Mutating a minibinder against a metagenomic tail protein

The target is a tail protein from metagenomes, and the sequence may be one domain of it.

Target: MSYNVYMHADGSDEALPVDLFEDGGTYQIGGTDKAEFNITYNYGWFFYRFLDKDDGIRWLYRKTGAETVERLNQAVSELGINRYRDYWAPTPGNAGAALSRLLMWARQYPDGIFYGD

Starting binder: SNLSPEEKQEKVEEFKEMMLEMMYYAAREKAELEQMGDEEQLEEAEEIYDEMFSDEIEEFMEEVFKDFPEEYEELKEEMKEMQ

Co-folded model of the target and the binder:
Amino acid sequence: MSYNVYMHADGSDEALPVDLFEDGGTYQIGGTDKAEFNITYNYGWFFYRFLDKDDGIRWLYRKTGAETVERLNQAVSELGINRYRDYWAPTPGNAGAALSRLLMWARQYPDGIFYGD
Amino acid sequence: SNLSPEEKQEKVEEFKEMMLEMMYYAAREKAELEQMGDEEQLEEAEEIYDEMFSDEIEEFMEEVFKDFPEEYEELKEEMKEMQ
């Protein structure tokens, strides 16, 4: 099970362009240059703990990048971005690295809107 | 925002699955590191597992499962079987 998080311009049904990246599961064939990110449920506790106690990572949904930047930055600062050797390991640094990618999108597109399923 | 009864049930199922996946992964990694004899990495993995059983996450689980006591007991039994 995993979170699928993406960012669109207001009124658009397409994910915004971003720098190519190869993190996560479903985007592994050559990576992706769209703001679409698959994140393991293994990190979920850290999202509830450091992003939002009620919604976890789903707190981002239907918010603009600008509305999320401060809280994303605080969560990344608490967790760090020091990745563990295994992507699937539920470590603070793995969760923080995932949130730091979303933070980059929020900064790049302050008017972009987060969505997820 | 406040959750509907259906949304509460979905959150409980999500959190149960999340906890079981974390426990399964942790147990598997410990077994592999023990077999390889990598004591430094095993110690690091054990610190991660101790974090998972802190008072903080237990209090959070109690709140999430407050209205679902049978599911909570079921989860706790399944987590014990993985240890």

All structures and effects on binding here are computational predictions, not measurements.

1. The binder mutant Y25→M + A45→H is predicted to bind about as well as the parent sequence, here the starting binder, and is set aside. Y25, in helix 1, hydrogen-bonds to target D86 and lies against that loop's D86, W88, A89 and P90. Methionine, with no ring or hydroxyl, keeps only W88. In helix 2, A45 grazes target Y84, while histidine finds no steady partner. New contacts elsewhere, including a hydrogen bond from binder E44 to target Y84, may offset the losses.

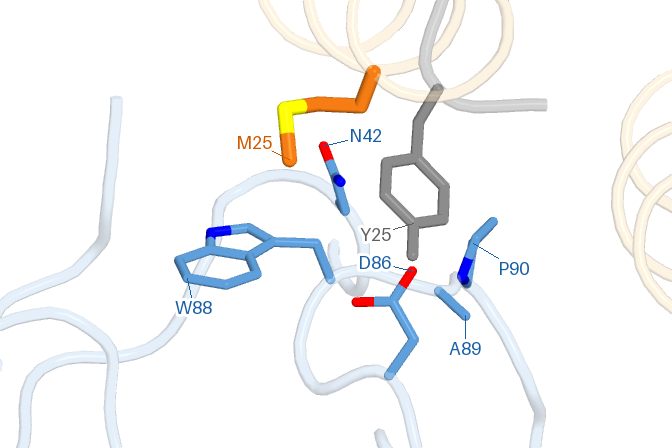
Y25→M beside target D86, W88, A89 and P90, with the old side chain gray, the new one orange and target residues blue. In every panel, a dashed line is a polar contact in that particular model; some don't hold up in repeat predictions, and the text doesn't count them.

2. For E21→S, we expect stronger binding than the parent sequence's. The helix 1 glutamate only brushes target M1, Y41 and N42, whereas serine hydrogen-bonds to N42. A short hydroxyl side chain seems better placed for this amide than a long, charged one. The mutation is carried forward.

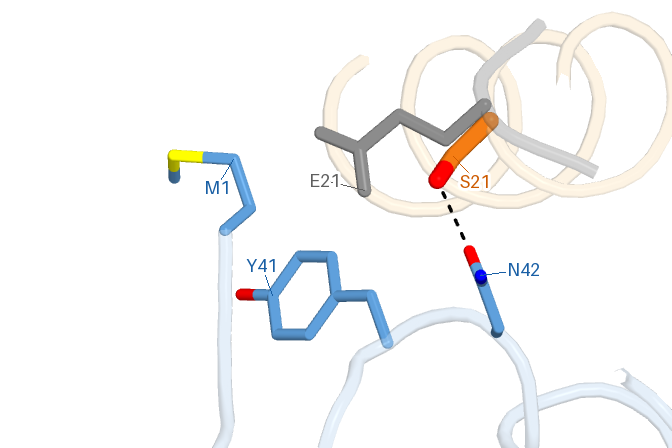
E21→S with target M1, Y41 and N42.

3. Carrying E29→D + Y49→W, the binder is probably weaker than the parent sequence. In helix 1, aspartate keeps the glutamate's salt bridge to target R85 and adds a hydrogen bond to Y84, but sits near the like charge of D86. In helix 2, tryptophan rests on target P90 as tyrosine did. Binder Y25 loses its hydrogen bond to target D86, and binder E44 its salt bridge to R85. Repulsion may contribute, though the mutations cannot be judged separately.

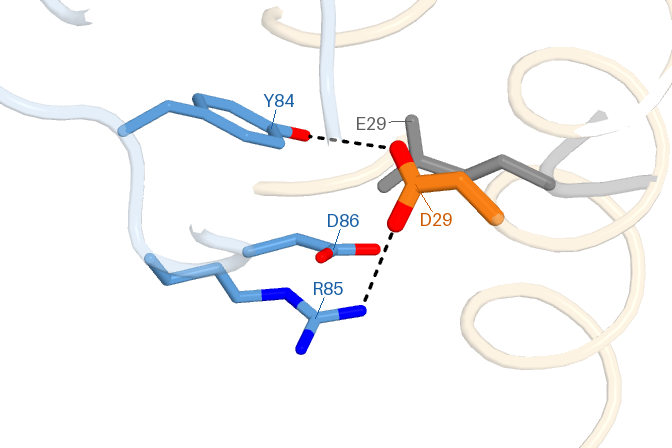
E29→D with target Y84, R85 and D86.

4. The F15→L + Y25→I mutant is predicted to bind far worse than the parent sequence. Both mutations remove rings from helix 1: F15 leans on target Y48, and Y25 covers the loop around target W88. The mutant cannot be placed reliably on the target, so there are no new contacts to explain the decline.

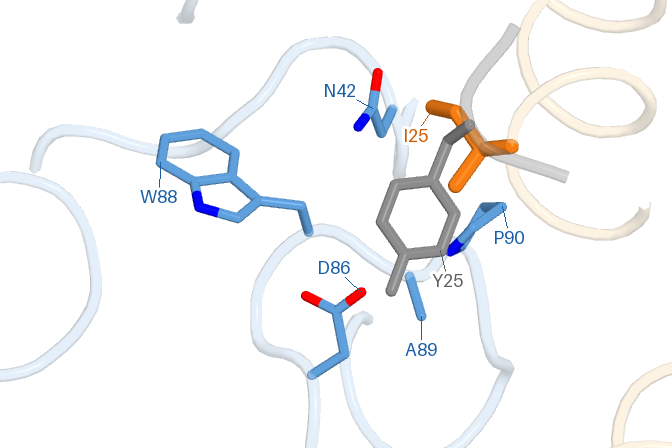
Y25→I with target N42, D86, W88, A89 and P90.

5. For Y49→M + I57→A, expected binding is weaker than the parent sequence's. Methionine gives up the tyrosine's contact with target P90. Alanine, in helix 3, still touches target W45 but offers less nonpolar surface than isoleucine. Either change could matter, and new contacts between binder E51 and target W45 apparently do not compensate.

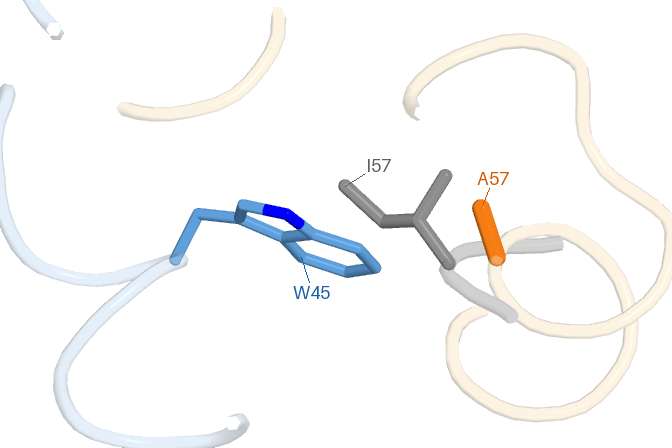
I57→A beside target W45.

6. With E17→Y, the binder probably holds the target less tightly than the parent sequence does. This helix 1 position touches target M1, and tyrosine also reaches Y41, while binder E44 loses its salt bridge to target R85. The added ring brings no benefit, and the local contacts do not show why.

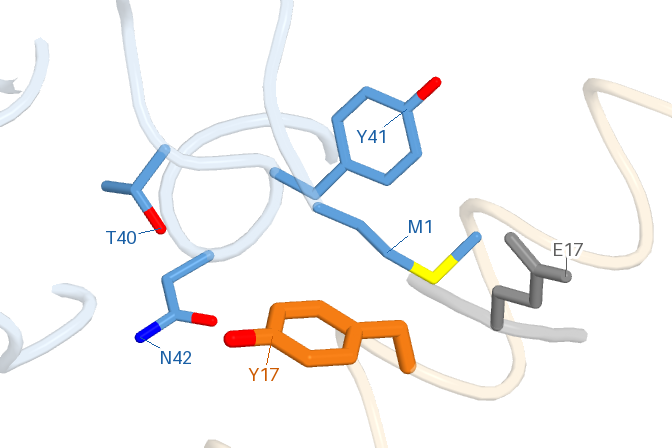
E17→Y near target M1, Y41 and N42.

7. The K80→A mutant is predicted to match the parent sequence and is not retained. Neither side chain at this helix 4 position makes steady contact with the target. The salt bridge from binder E44 to target R85 disappears here too, suggesting that its loss alone does not explain the preceding result.

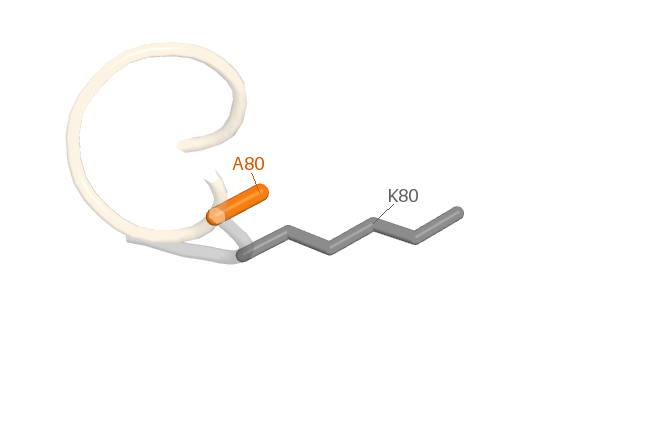
K80→A, with no target residue close enough to be drawn.

8. For K11→R + E17→A, we expect binding on par with the parent sequence's. In helix 1, the lysine's hydrogen bond to the backbone of target D54 gives way to an arginine salt bridge with that residue. Alanine at 17 touches target M1 and Y41, and binder E29 loses its salt bridge to target R85. These exchanges yield no net gain, and neither mutation is kept.

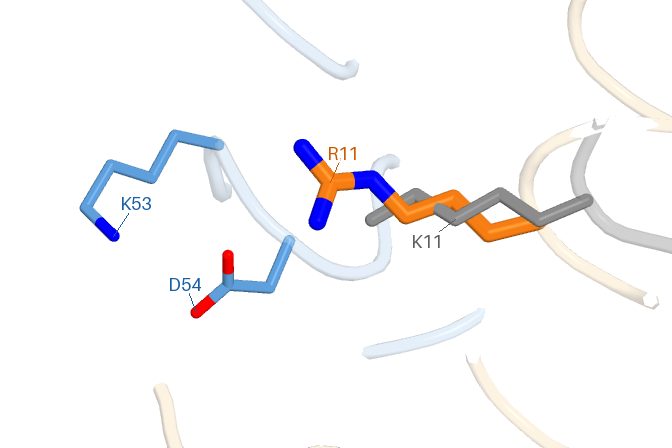
K11→R with target K53 and D54.

9. Carrying E17→K, the binder is probably no different in strength from the parent sequence, which stays in place. Lysine keeps the contact with target M1 and adds Y41. Since reversing the charge matters so little, the position appears to have no important electrostatic role.

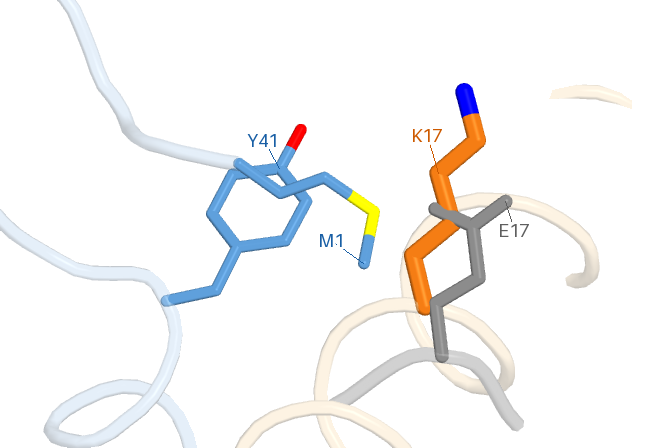
E17→K with target M1 and Y41.

10. The E29→K + E56→Q mutant is predicted to bind about as well as the parent sequence and is passed over. Lysine at 29 switches salt-bridge partners, from target R85 to D86. In helix 3, glutamine stays against target W45 and replaces the glutamate's salt bridge to R49 with a hydrogen bond. Each position still has a polar partner, which may explain the tolerance.

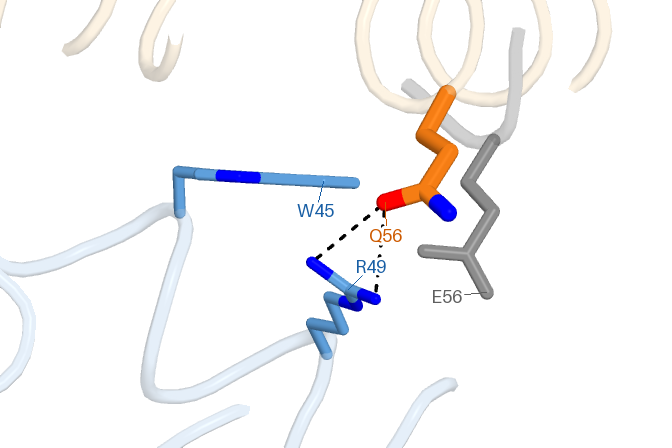
E56→Q with target W45 and R49.

11. For E17→L + E56→Y, expected binding falls below the parent sequence's. Leucine touches target M1, as glutamate did. Tyrosine lies against target W45 and R49 but forms neither the glutamate's salt bridge nor the glutamine's hydrogen bond. Binder Y25 also loses its bond to target D86. Leaving target R49 without its polar partner is a plausible cost, although the leucine may share responsibility.

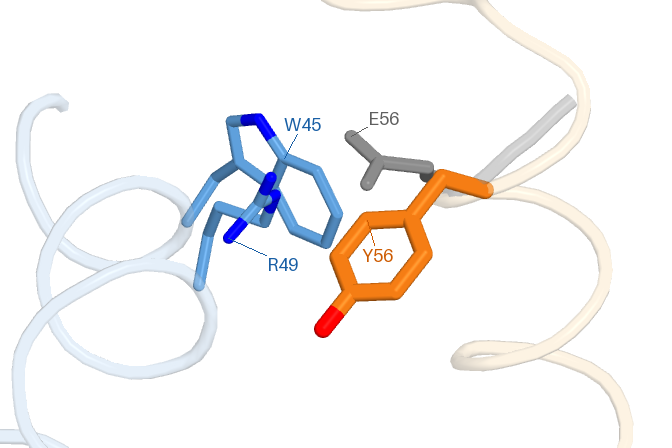
E56→Y with target W45 and R49.

12. With M18→F + Y25→L, the binder is probably weaker than the parent sequence. M18, in helix 1, nestles against target G44, W45 and Y48; phenylalanine keeps W45 and meets N42, leaving the other two. Leucine at 25 retains only target W88, and binder M22 parts from target N42 and W45. The loss could arise at either site.

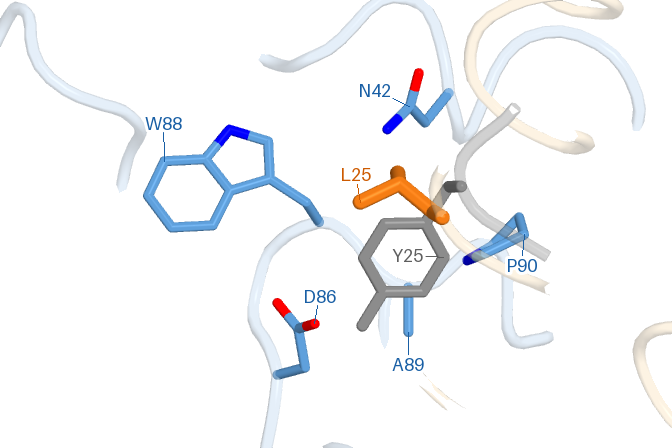
Y25→L with target N42, D86, W88, A89 and P90.

13. The Y25→H + A45→P mutant is predicted to bind worse than the parent sequence. Histidine touches target N42 and W88 but lacks the tyrosine's hydrogen bond to D86. Proline makes no steady contact, and its neighbors in the binder, Q41 and E44, lose their polar links to target R85. Proline cannot donate a backbone hydrogen bond and may distort helix 2, but its effect is not isolated.

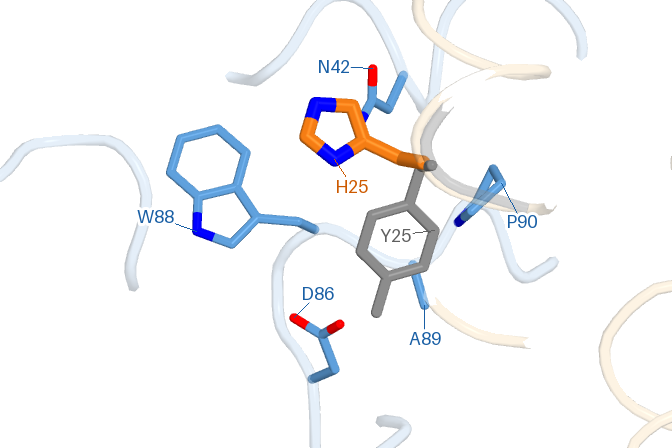
Y25→H with target N42, D86, W88, A89 and P90.

14. For K11→R + E14→H, we expect tighter binding than the parent sequence's. Arginine forms a salt bridge with target D54 and a hydrogen bond to the backbone of K53. One turn along helix 1, histidine gives up the glutamate's salt bridge to target R58, keeps its hydrogen bond to Y3, and settles among Y3, Y41, Y48 and R58. A ring may suit this aromatic pocket. K11→R brought no gain alongside E17→A, which hints at a role for histidine without proving it. Both mutations join the parent sequence.

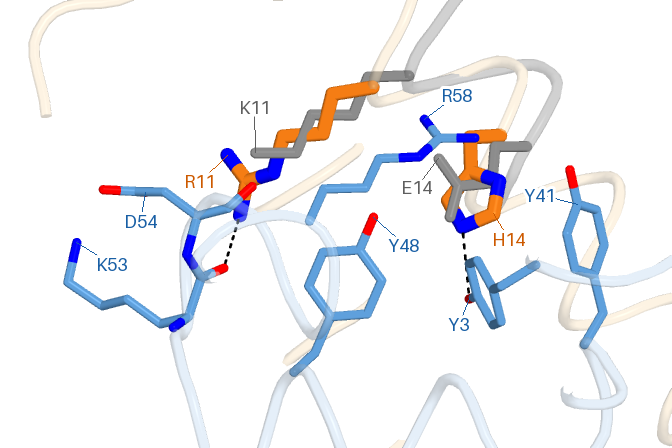
K11→R + E14→H with target Y3, Y41, Y48, K53, D54 and R58.

15. Carrying M18→F alone, the binder is probably far weaker than the parent sequence. The methionine fits against target G44, W45 and Y48, whereas the mutant has no dependable modelled position on the target. Glycine lets a side chain come close to the target's helix, and a flexible methionine may fit there where a rigid ring cannot. This agrees with the decline of mutant 12.

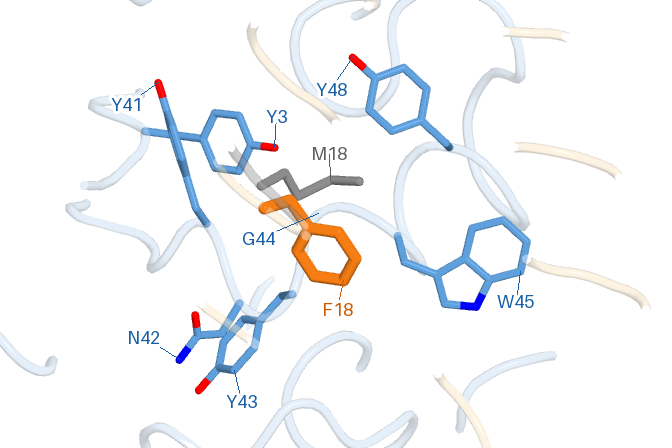
M18→F laid onto the parent sequence's pose, near target G44, W45 and Y48.

16. The M52→L + I57→L mutant is predicted to bind better than the parent sequence. In helix 2, leucine keeps the methionine's contact with target P90 and adds F46. At 57, leucine rests on target W45 as isoleucine did, and the backbone of binder M22 gains a hydrogen bond to target N42. The pair may fill this hydrophobic patch more closely, and both mutations are carried forward.

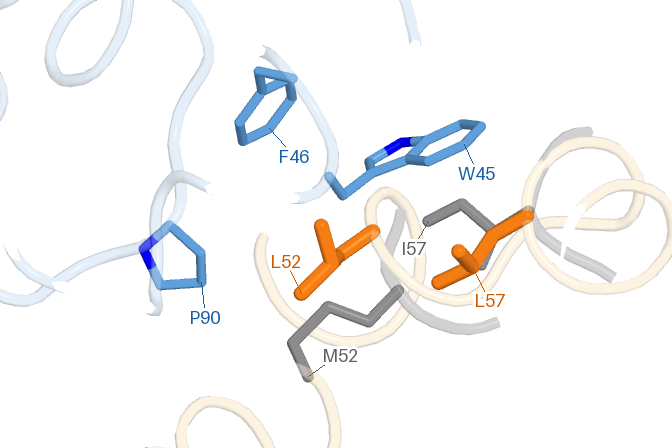
M52→L + I57→L with target W45, F46 and P90.

17. For F15→V, expected binding is far stronger than the parent sequence's, and the mutation is kept. Valine touches target Y48 just as phenylalanine did. Binder S21 now meets target Y41, while binder H14 loses its contacts with target Y3 and Y41. The smaller side chain may let helix 1 seat differently, but the contacts do not account for so large a gain. Evidently the ring at 15 is dispensable, so its removal alone is an unlikely explanation for mutant 4.

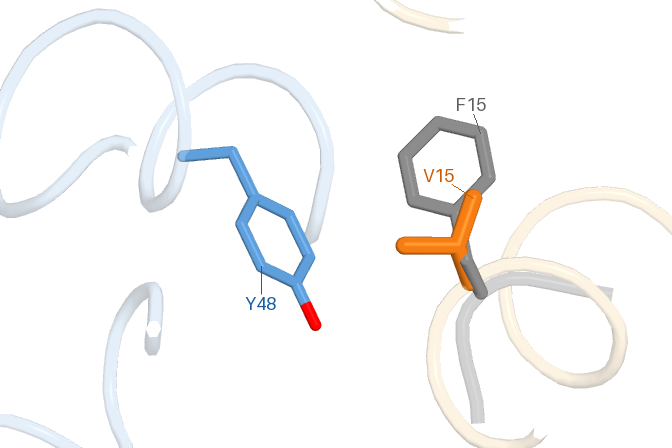
F15→V beside target Y48.

The best design overall combines K11→R + E14→H + F15→V + E21→S + M52→L + I57→L. It has a confidently modelled interface and is predicted to bind far better than the starting binder.

Final binder: SNLSPEEKQERVEHVKEMMLSMMYYAAREKAELEQMGDEEQLEEAEEIYDELFSDELEEFMEEVFKDFPEEYEELKEEMKEMQ

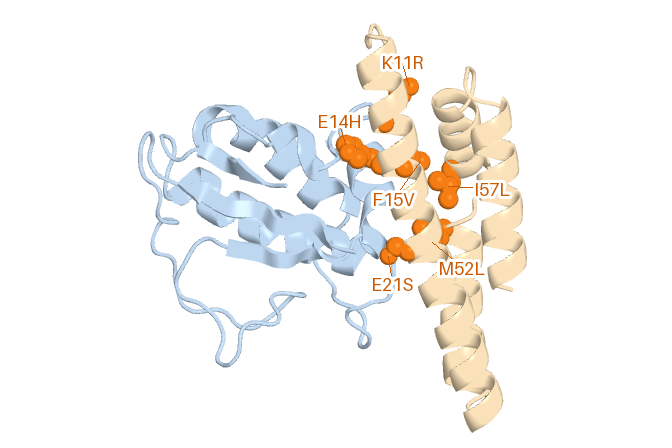
The final complex, with the target pale blue, the binder pale orange and the side chains that differ from the start as orange spheres.

The predictions favor a hydrophobic center over the target's G44, W45, F46 and Y48, supplied by binder V15, M18, M22, L52, L57 and F60. Fit appears to count for more than bulk: valine is preferred to phenylalanine at 15, methionine to phenylalanine at 18, and leucines work well together at 52 and 57. Binder Y25, I48 and Y49 cover the target loop from Y84 to T91. Tyrosine is the safest choice at 25, where it hydrogen-bonds to target D86, although it was only ever replaced alongside another mutation, once without net cost.

Around this center, the predictions favor a small hydroxyl at binder 21 for target N42, and arginine at 11 with histidine at 14, facing target D54 and R58. Binder Q41 and E44 meet target R85, and position 56 seems to want a polar partner for target R49. Charge appears flexible at binder 17 and 29. They disfavor phenylalanine at 18 and tyrosine at 17 and, less certainly because these came in pairs, aspartate at 29, proline at 45, tyrosine at 56 and alanine at 57.